Wiki page: A three-helix minibinder against protein-glutamate O-methyltransferase

This site asks a binder to solve two chemical problems at once. Part of the surface is greasy, built from aromatic and aliphatic side chains that are best covered by nonpolar groups. Threaded through it are charged residues of both signs, and these need partners of opposite charge. A side chain that suits one patch can be wrong for its neighbor.

The target is protein-glutamate O-methyltransferase from Enterobacteriaceae, an enzyme that methylates bacterial chemoreceptors. The structures and binding effects on this page are all computed predictions; none has been measured.

Target sequence: MTSSLPSGQTSLMLQMTQRLALSDAHFRRICQLIYQRAGIVLADHKRDMVYNRLVRRLRTLGLDDFGRYLSMLEANQTSAEWQAFINALTTNLTAFFREAHHFPILAEHARRRHGEYRVWSAAASTGEEPYSIAITLADALGMAPGRWRVFASDIDTEVLEKARSGIYRLSELKTLSPHQLQRYFMRGTGPHDGLVRVRQELANYVEFSSLNLLEKTVQHPWTL
Starting binder sequence: MSEEERAIQFFAARFLRLLRRVPPEQRPALEAAAEENYDRFKGEGLSREQLRRVYREAARRLA

In silico complex, binder last:
């Protein structure tokens, strides 16, 4: 059955085993389109995020080329795919210290309070925000038992499992100072080179739980 | 802007991210979930009224 594969079947097999290419020219077109359509400025370092988000759109549409996808959008300004394009690039944008100027505000508010300072991170995602909050509070208040706590939740339980692990690539922590990295993270070795893990003493201050909105709106004895 | 207002803006910005992921018909359930979790926040964090202001501000930005 291998003799029939110089055709479309061979192309499909290669597509399934190969990562789709995102050229510099395609990336610049994407940045221009999202700016023109939504006013969003994408930084160069977001290239991998853009690839990962839009490749899912391509696969949903049965496309194997970013150029074709972008030309389709440009050809029809009223396509429903425009909203999917915007959503893919704007949904779940999470990073350590996202909107960094807000964290001094948190620190100042926390310093003026007595007793246990509690914070709810209601859209925890993969944990970058809850841990950014925890680092901010640890720096501002110290680590005495009972001084503060972060309560982190999300409607997506799979992202919470990643958040609980506290494991990230070191490249995801570029916004942290060297002091914060040394104090709050452990560096992986050997097969785990390039990974870091949140130290247990920081992680003990963060409680993760799921937020299930369906249970609150469909609570009947018969509808589990 | 007062310290209280600045804190409300901080928390509203975070909550808006979740509101955008929740269909409009389920947004009251999110507010109810926030009210249920107030006891986890009742230390030196936000008062119950401040939490309600956070949700109103986030909803205003969504519209």
């Amino acid at each position: 059955m291998t003799s029939s594969l110089p055709s479309g079947q061979t192309s499909l097999m290669l597509q399934m085993t190969q990562r789709l290419a995102l050229s510099d020219a395609h990336f610049r077109r994407i940045c221009q389109l999202i700016y023109q359509r939504a006013g969003i400025v994408l930084a160069d370092h977001k290239r991998d995020m853009v690839y990962n988000r839009l490749v899912r759109r391509l696969r949903t549409l049965g496309l194997d080329d970013f150029g074709r996808y972008l030309s389709m959008l440009e050809a029809n300004q009223t396509s429903a795919e425009w909203q999917a394009f915007i959503n893919a690039l704007t949904t779940n944008l999470t990073a350590f210290f996202r909107e960094a100027h807000h964290f001094p505000i948190l620190a100042e508010h926390a310093r003026r309070r007595h007793g246990e300072y509690r914070v709810w991170s209601a859209a925890a995602s993969t944990g970058e925000e809850p841990y950014s909050i925890a680092i901010t509070l640890a720096d501002a208040l110290g680590m005495a038992p009972g001084r503060w706590r972060v309560f982190a939740s999300d409607i997506d339980t799979e992202v919470l499992e990643k958040a609980r692990s506290g494991i990230y690539r070191l490249s995801e922590l570029k916004t942290l100072s060297p002091h914060q990295l040394q104090r709050y993270f452990m560096r992986g070795t050997g097969p785990h080179d390039g990974l870091v893990r949140v130290r247990q003493e920081l992680a003990n201050y963060v409680e993760f739980s799921s937020l299930n909105l369906l249970e609150k709106t469909v609570q009947h004895p018969w509808t589990l | 802007m007062s310290e209280e207002e600045r804190a409300i803006q901080f928390f509203a910005a975070r909550f808006l991210r979740l509101l955008r992921r929740v269909p409009p018909e389920q947004r009251p359930a999110l507010e109810a979930a926030a009210e249920e979790n107030y006891d986890r926040f009742k230390g030196e964090g936000l008062s119950r009224e401040q939490l309600r202001r956070v949700y109103r501000e986030a909803a205003r930005r969504l519209a």

The binder is a 63-residue bundle of three helices. In its modelled complex, helix 1 does most of the work. Its F10, F11, F15 and L18 cover nonpolar target surface, while R14, R17 and R21 pair with the target's E99, E129 and D154. Helix 2 adds F41 against the target's V119 and W120, and the loop after it runs past the target's G115 and E116. Each step below mutates the parent sequence, meaning the best design at that point.

1. Step 1 makes the mutation F10Y in helix 1. What it does to binding, relative to the parent sequence, is predicted to be a reduction, so F10 stays. In the parent, F10 sits against the target's H102 and L106. The model can't place the tyrosine variant reliably, so its new contacts are unknown. A likely reason is that tyrosine brings a polar hydroxyl to a mostly greasy spot.

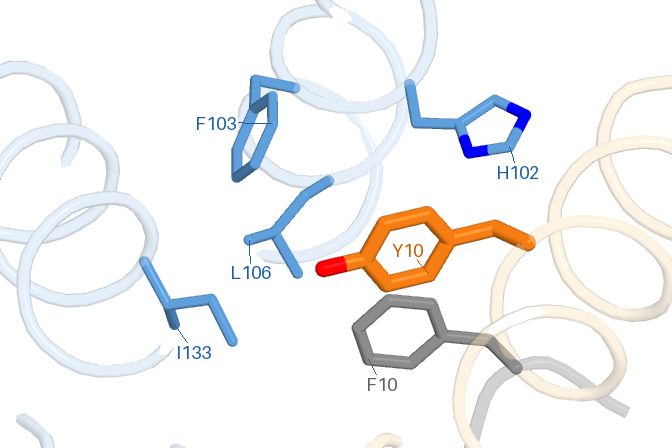
Close-up of F10Y, with the old side chain in gray, the new one in orange, and the target's H102, F103, L106 and I133 in blue. Only one of the repeated predictions is pictured each time, with dashes for its possible hydrogen bonds; the text follows the consensus of the predictions, so the two can differ.

2. Step 2 combines R40M in helix 2 with E44R in the following loop. With both introduced, the predicted verdict for binding is impairment, and the parent sequence is kept. R40 lies on the target's F151. E44 touches H114, G115 and E116, and its backbone hydrogen-bonds to R113 and E116. The variant's position is uncertain. E44R may place a positive charge too near the target's R113 and R118, but the pair is not separated.

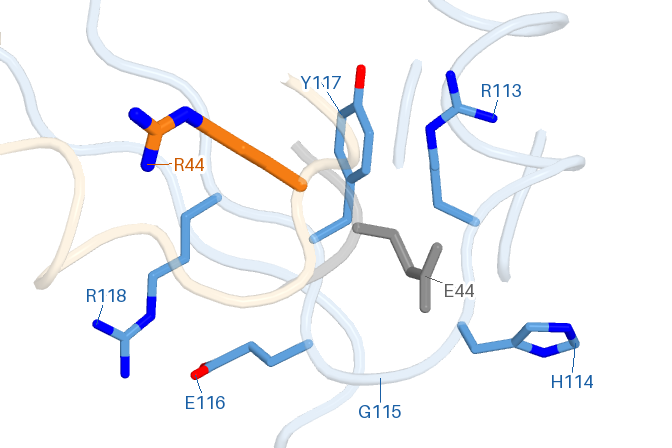
Close-up of E44R beside the target's R113, H114, G115, E116, Y117 and R118.

3. Step 3 combines R14M and L18I in helix 1 with L30Y and R40D in helix 2. A binder carrying all four will likely have impaired engagement with the target, and none is carried forward. The parent's R14 forms salt bridges with the target's E99 and E129 and hydrogen bonds to H102 and the backbone of R98. L18 rests on A122, A123 and I155, L30 on L213, and R40 on F151. The modelled complex is too uncertain to show what replaces these contacts. Methionine has no charge to offer the two glutamates, which may be part of the loss.

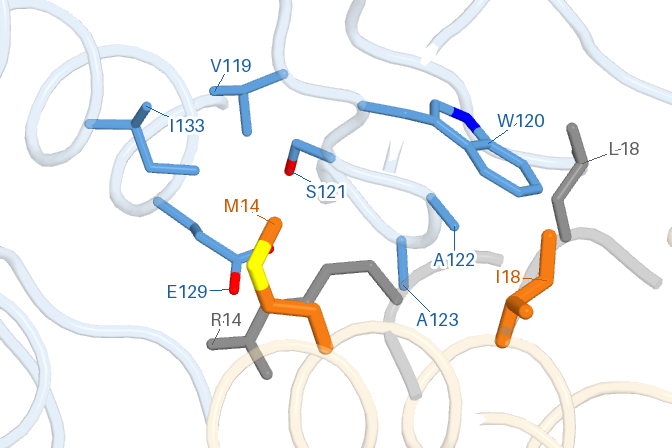
Close-up of R14M and L18I near the target's V119, W120, S121, A122, A123, E129 and I133.

4. Step 4 makes A7I, in helix 1. Applied to this binder, it is predicted to be strongly beneficial for binding the target, and it becomes part of the parent sequence. A7 reaches only the target's H109, whereas I7 meets I105, L106 and H109. The larger nonpolar side chain probably covers more of the greasy surface. F10 also gains contact with F103, while F15 loses its contact with A122.

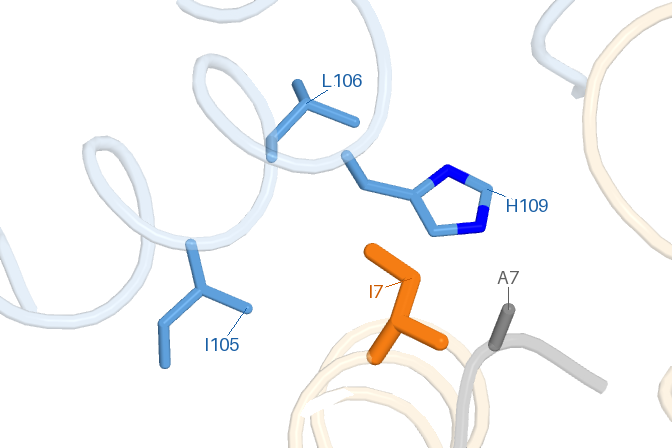
Close-up of A7I against the target's I105, L106 and H109.

5. Step 5 pairs R17A in helix 1 with E31L in helix 2. The interaction is predicted to lose a great deal of strength against the parent sequence, so both are dropped. R17 forms salt bridges with the target's E99 and E129, despite lying close to the like-charged R98. A17 keeps only a faint touch on A123. Position 31 has no lasting target contact before or after. The lost charge pairing probably matters, but this pair alone can't show how much each mutation contributes.

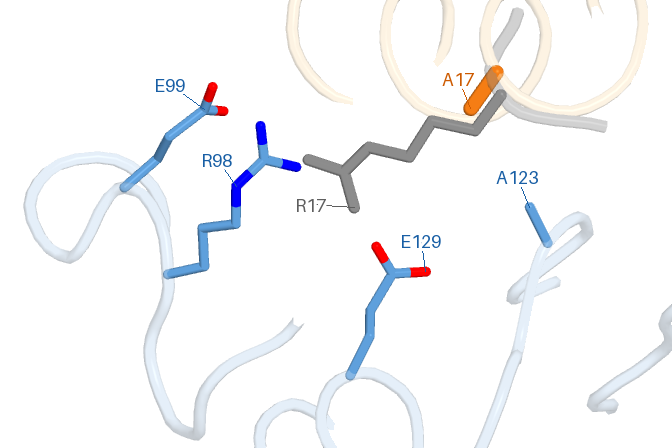
Close-up of R17A, from the pair with E31L, near the target's R98, E99, A123 and E129.

6. Step 6 tests R17A alone. Against the target, it is predicted to perform worse than the parent sequence, though the drop is smaller than for the pair in step 5. R17 is retained. Again the salt bridges to E99 and E129 disappear, leaving a slight contact with A123. With no other mutation present, the loss belongs to R17A, and the missing charge is the likely cause.

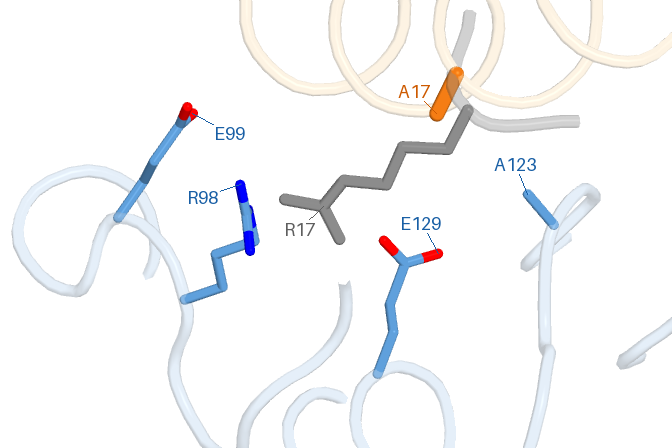
Close-up of R17A as a single mutation, near the target's R98, E99, A123 and E129.

7. Step 7 combines F10M in helix 1, L30F and F41D in helix 2, and L46V in the loop. What this variant does to binding, relative to the parent sequence, is predicted to be a large reduction, and all four are discarded. F10 now covers the target's H102, F103 and L106, F41 lies on W120 and F151, and L30 meets L213. L46 only grazes H109. No dependable arrangement emerges for the variant. F41D probably hurts by setting a charge against two aromatic rings, although the other changes may contribute.

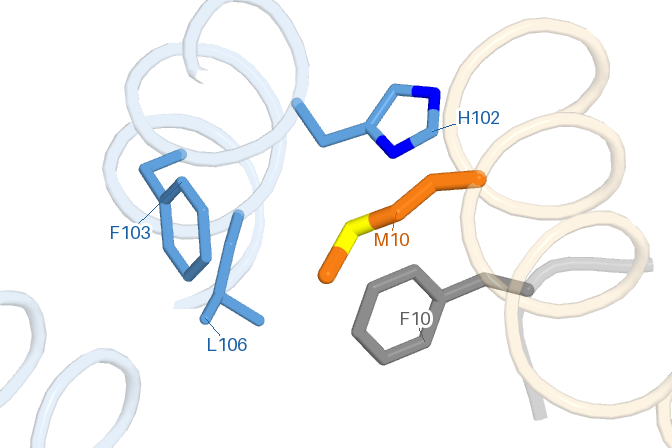
Close-up of F10M near the target's H102, F103 and L106.

8. Step 8 combines E3R, I7N and R21D in helix 1 with N37R in helix 2. If these are introduced, the predicted verdict for binding is severe impairment, and the parent sequence stands. E3 has a salt bridge to the target's R112, and R21 has one to D154 plus contact with I155. I7 covers I105, L106 and H109, while N37 has only a marginal contact with P221. The model gives no trustworthy placement. Reversing the charge at positions 3 and 21 would set like against like, a plausible source of trouble.

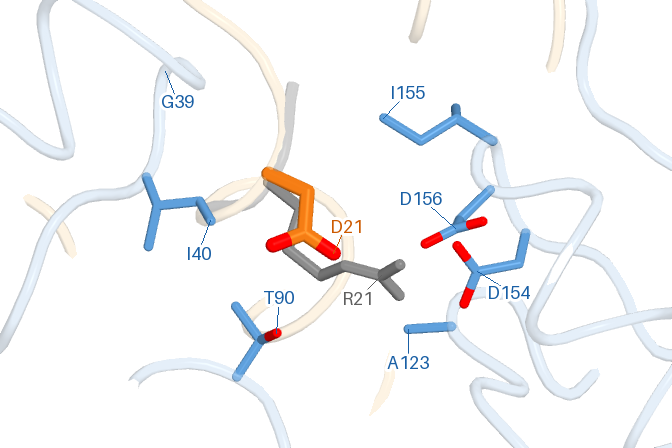
Close-up of R21D near the target's G39, I40, T90, A123, D154, I155 and D156.

9. Step 9 combines I7Q, R14H and R20Q in helix 1 with E44V in the loop. A binder with these mutations will likely have badly impaired engagement with the target, so none is kept. I7 covers I105, L106 and H109, R14 pairs with E129 and hydrogen-bonds to H102, and E44 lies by E116 and Y117. R20 has no steady partner. The new contacts can't be read with confidence. Glutamine at position 7 is probably too polar for its greasy surroundings, but the four effects remain mixed.

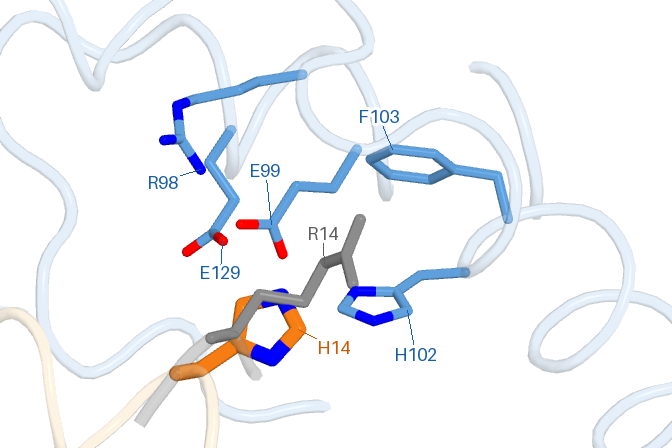
Close-up of R14H near the target's R98, E99, H102, F103 and E129.

10. Step 10 combines R17T in helix 1, V22Y in the first loop, and A33D and F41I in helix 2. Applied to this binder, the set is predicted to be strongly detrimental to binding the target, and the parent sequence is unchanged. It removes R17's salt bridges to E99 and E129, V22's contact with L213, and F41's contact with W120 and F151. A33 has no steady contact to lose. The variant's modelled pose is unreliable. Uncharged threonine can't replace arginine's charge pairing, which may explain part of the result.

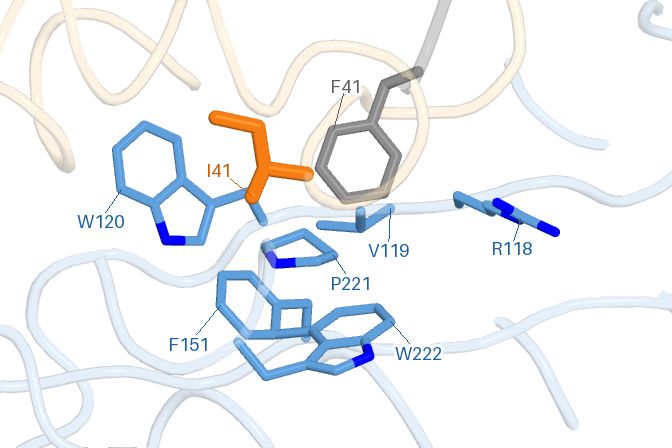
Close-up of F41I, laid onto the earlier design's pose, near the target's R118, V119, W120, F151, P221 and W222.

11. Step 11 combines L18K in helix 1, E25D and Q26R in helix 2, and L62V in helix 3. The interaction is predicted to lose much of its strength against the parent sequence, and the set is rejected. K18 still touches A122. Q26 leaves L213 and L214, and R26's side chain instead hydrogen-bonds to the backbone of H220. Positions 25 and 62 lack steady contacts throughout. Elsewhere, R17 loses E99, R21 loses I155 and V22 loses L213. A charged lysine beside alanine is a plausible misfit, though not an isolated one.

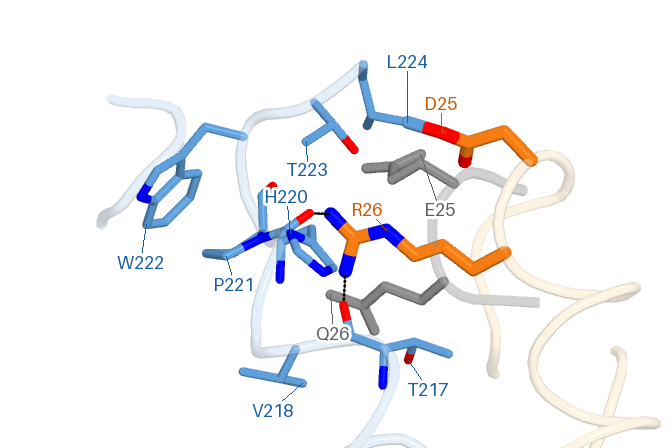
Close-up of Q26R and E25D, with the old binder laid onto the new pose, near the target's T217, V218, H220, P221, W222, T223 and L224.

12. Step 12 combines R21L in helix 1, R27Y and F41W in helix 2, and E44W in the loop. Against the target, this variant is predicted to perform far worse than the parent sequence, which therefore stays. The binder shifts position. Y27 gains M13 and L14, and W44 gains contact and hydrogen bonding at R118 and H109. However, L21 gives up the salt bridge to D154, W41 meets R118 and W120 only weakly, I7 loses L106, and F10 loses F103. Leucine's lack of charge probably contributes, within a wider rearrangement.

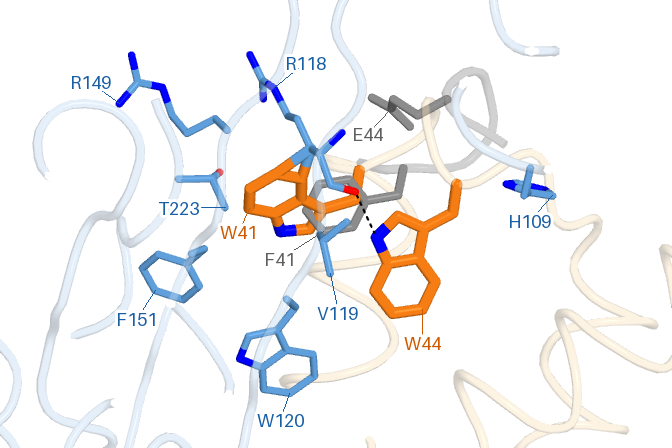
Close-up of E44W and F41W, with the old binder laid onto the new pose, near the target's H109, R118, V119, W120, R149, F151 and T223.

13. Step 13 combines E3D, E4D and R17I in helix 1 with P23K in the first loop. What the variant does to binding, relative to the parent sequence, is predicted to be a reduction, so these mutations are not retained. D3 keeps the salt bridge to R112, and D4 gains one to R113. K23 finds no steady contact. I17 touches A123 but gives up the salt bridges to E99 and E129. That loss is the likeliest explanation, in line with R17A alone, though the set doesn't prove it.

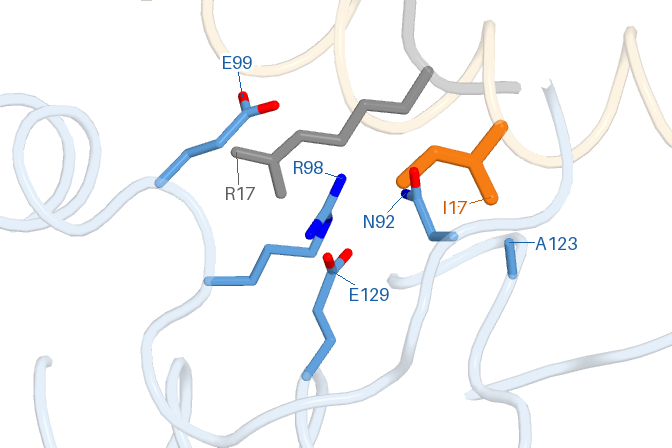
Close-up of R17I near the target's N92, R98, E99, A123 and E129.

14. Step 14 makes the single mutation R21G in helix 1. If it is introduced, the predicted verdict for binding is strong impairment, and R21 remains. The salt bridge to D154 and the contact with I155 both vanish. Q26 also loses L213, and E3 comes close to the like-charged E108. Glycine has no side chain with which to do arginine's job, which probably accounts for much of the loss.

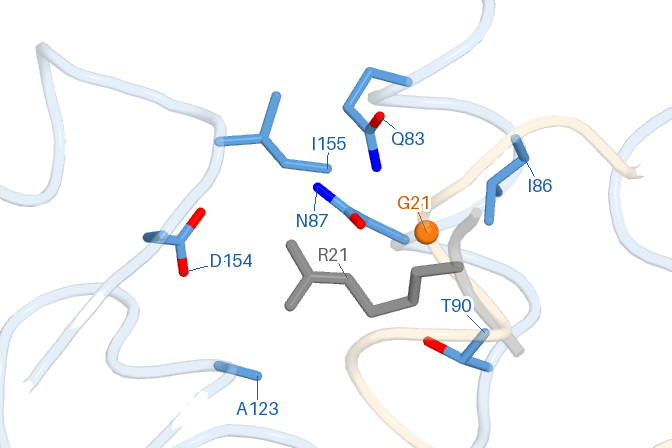
Close-up of R21G near the target's Q83, I86, N87, T90, A123, D154 and I155.

15. Step 15 pairs R21M in helix 1 with N37S in helix 2. A binder with both will likely have strongly impaired engagement with the target, and the parent sequence is kept. M21 still covers I155 but can't form the salt bridge to D154. Position 37 merely trades a faint touch on P221 for one on L211. R17 also loses E99, and Q26 loses L213. The missing charge at position 21 is a reasonable inference, since its nonpolar contact survives.

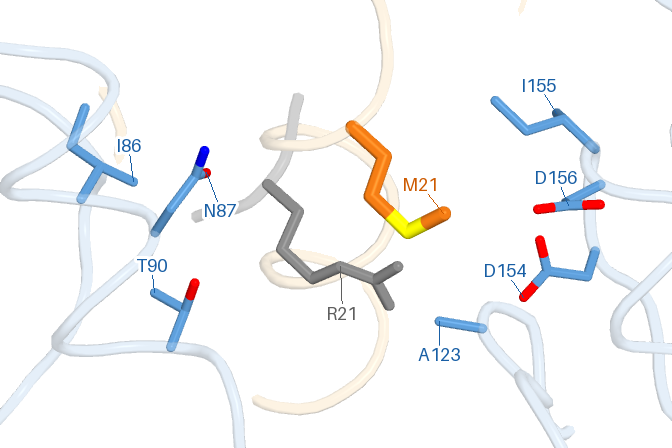
Close-up of R21M near the target's I86, N87, T90, A123, D154, I155 and D156.

16. Step 16 pairs L18A in helix 1 with K42A in the loop after helix 2. Applied to this binder, the pair is predicted to be beneficial for binding the target, and both join the parent sequence. A18 still meets A122, and A42 lightly touches R118. L30 gains W120 and A29 gains K216, while R21 loses I155. Removing lysine's positive charge near R118 may help, but the two mutations are not tested apart.

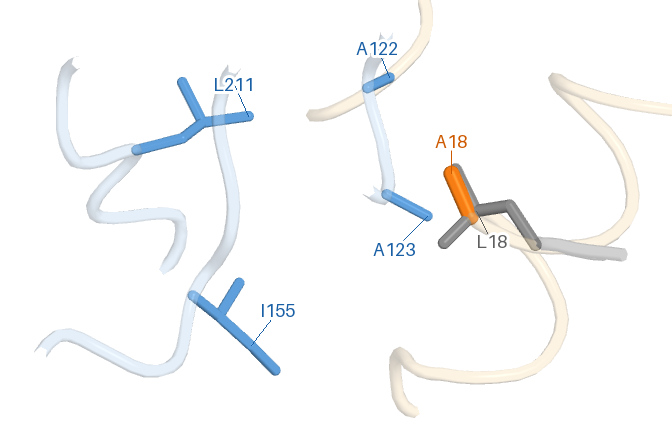
Close-up of L18A near the target's A122, A123, I155 and L211.

17. Step 17 pairs R14H in helix 1 with D39W in helix 2. The interaction is predicted to lose much of its strength against the parent sequence, and neither mutation is carried forward. H14 keeps contact and a hydrogen bond with E129, but loses the salt bridge there and the hydrogen bonds to H102 and the backbone of R98. W39 reaches P221 and W222, while the hydrogen bond from D39's backbone to R118 disappears. R40 also loses F151. Histidine is probably a poorer charge partner than arginine, though D39W may be equally to blame.

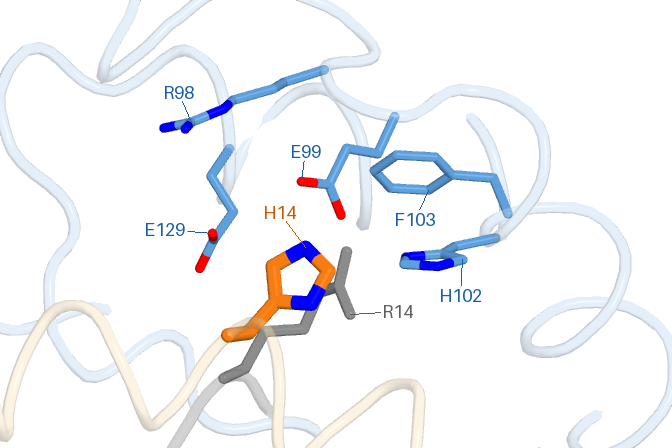
Close-up of R14H, from the pair with D39W, near the target's R98, E99, H102, F103 and E129.

18. Step 18 combines E31L and Y38L in helix 2, E44A in the loop, and A59L in helix 3. Against the target, this variant is predicted to perform better than the parent sequence, and all four mutations are adopted. A44 still touches G115 and E116 and adds a backbone-to-backbone hydrogen bond with E116. Removing a negative charge beside E116 may help. The other three positions have no steady target contact, so contacts don't explain what they contribute. E3 gains H109, F15 gains A122 and Q26 gains L214.

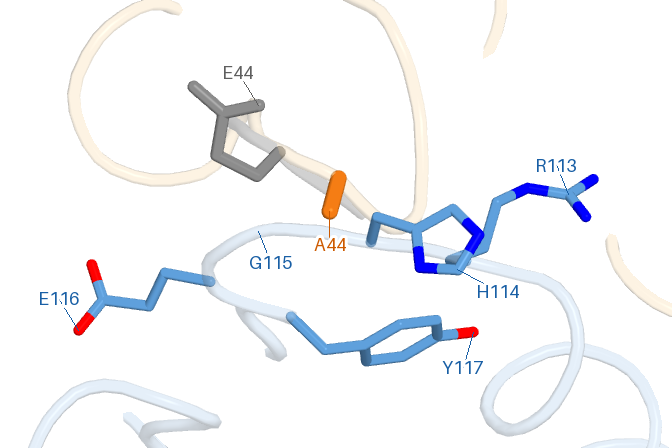
Close-up of E44A near the target's R113, H114, G115, E116 and Y117.

The best design overall is the one from step 18. It differs from the start by A7I, L18A, E31L, Y38L, K42A, E44A and A59L, and is predicted to bind far better than the start.

Final binder sequence: MSEEERIIQFFAARFLRALRRVPPEQRPALLAAAEENLDRFAGAGLSREQLRRVYREALRRLA

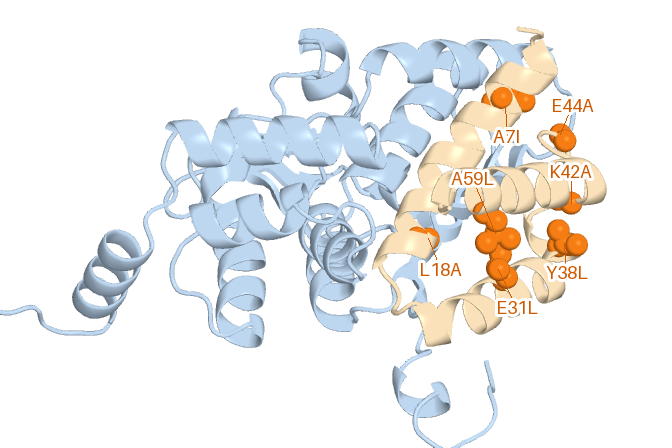
The whole final complex, with the target in pale blue, the binder in pale orange, and side chains that differ from the start as orange spheres.

What this target wants from a binder, as far as the predictions go, is a helix with a greasy face and well-placed arginines. Position 7 favors a bulky nonpolar side chain against I105, L106 and H109: isoleucine is a large gain over alanine, and the sets with polar replacements do badly. Position 10 favors phenylalanine over tyrosine.

Arginine is favored at positions 17 and 21, to pair with E129 and D154. Single mutations support both. At position 21, keeping the contact with I155 without the charge doesn't appear to be enough. Arginine also looks right at position 14, facing E99, E129 and H102, but its replacements were tested only alongside other mutations. The same doubt applies to F41, which lies on W120 and F151, and to an acid at position 3, which pairs with R112.

Small side chains are compatible with the better predictions at position 18, beside A122 and A123, and at positions 42 and 44, near R118 and E116. Their separate effects are unknown. The things to avoid are uncharged replacements for R17 or R21 and polar groups in the greasy patch around L106. Reversed charges opposite R112 or D154 also look risky, though that rests on a single combined step.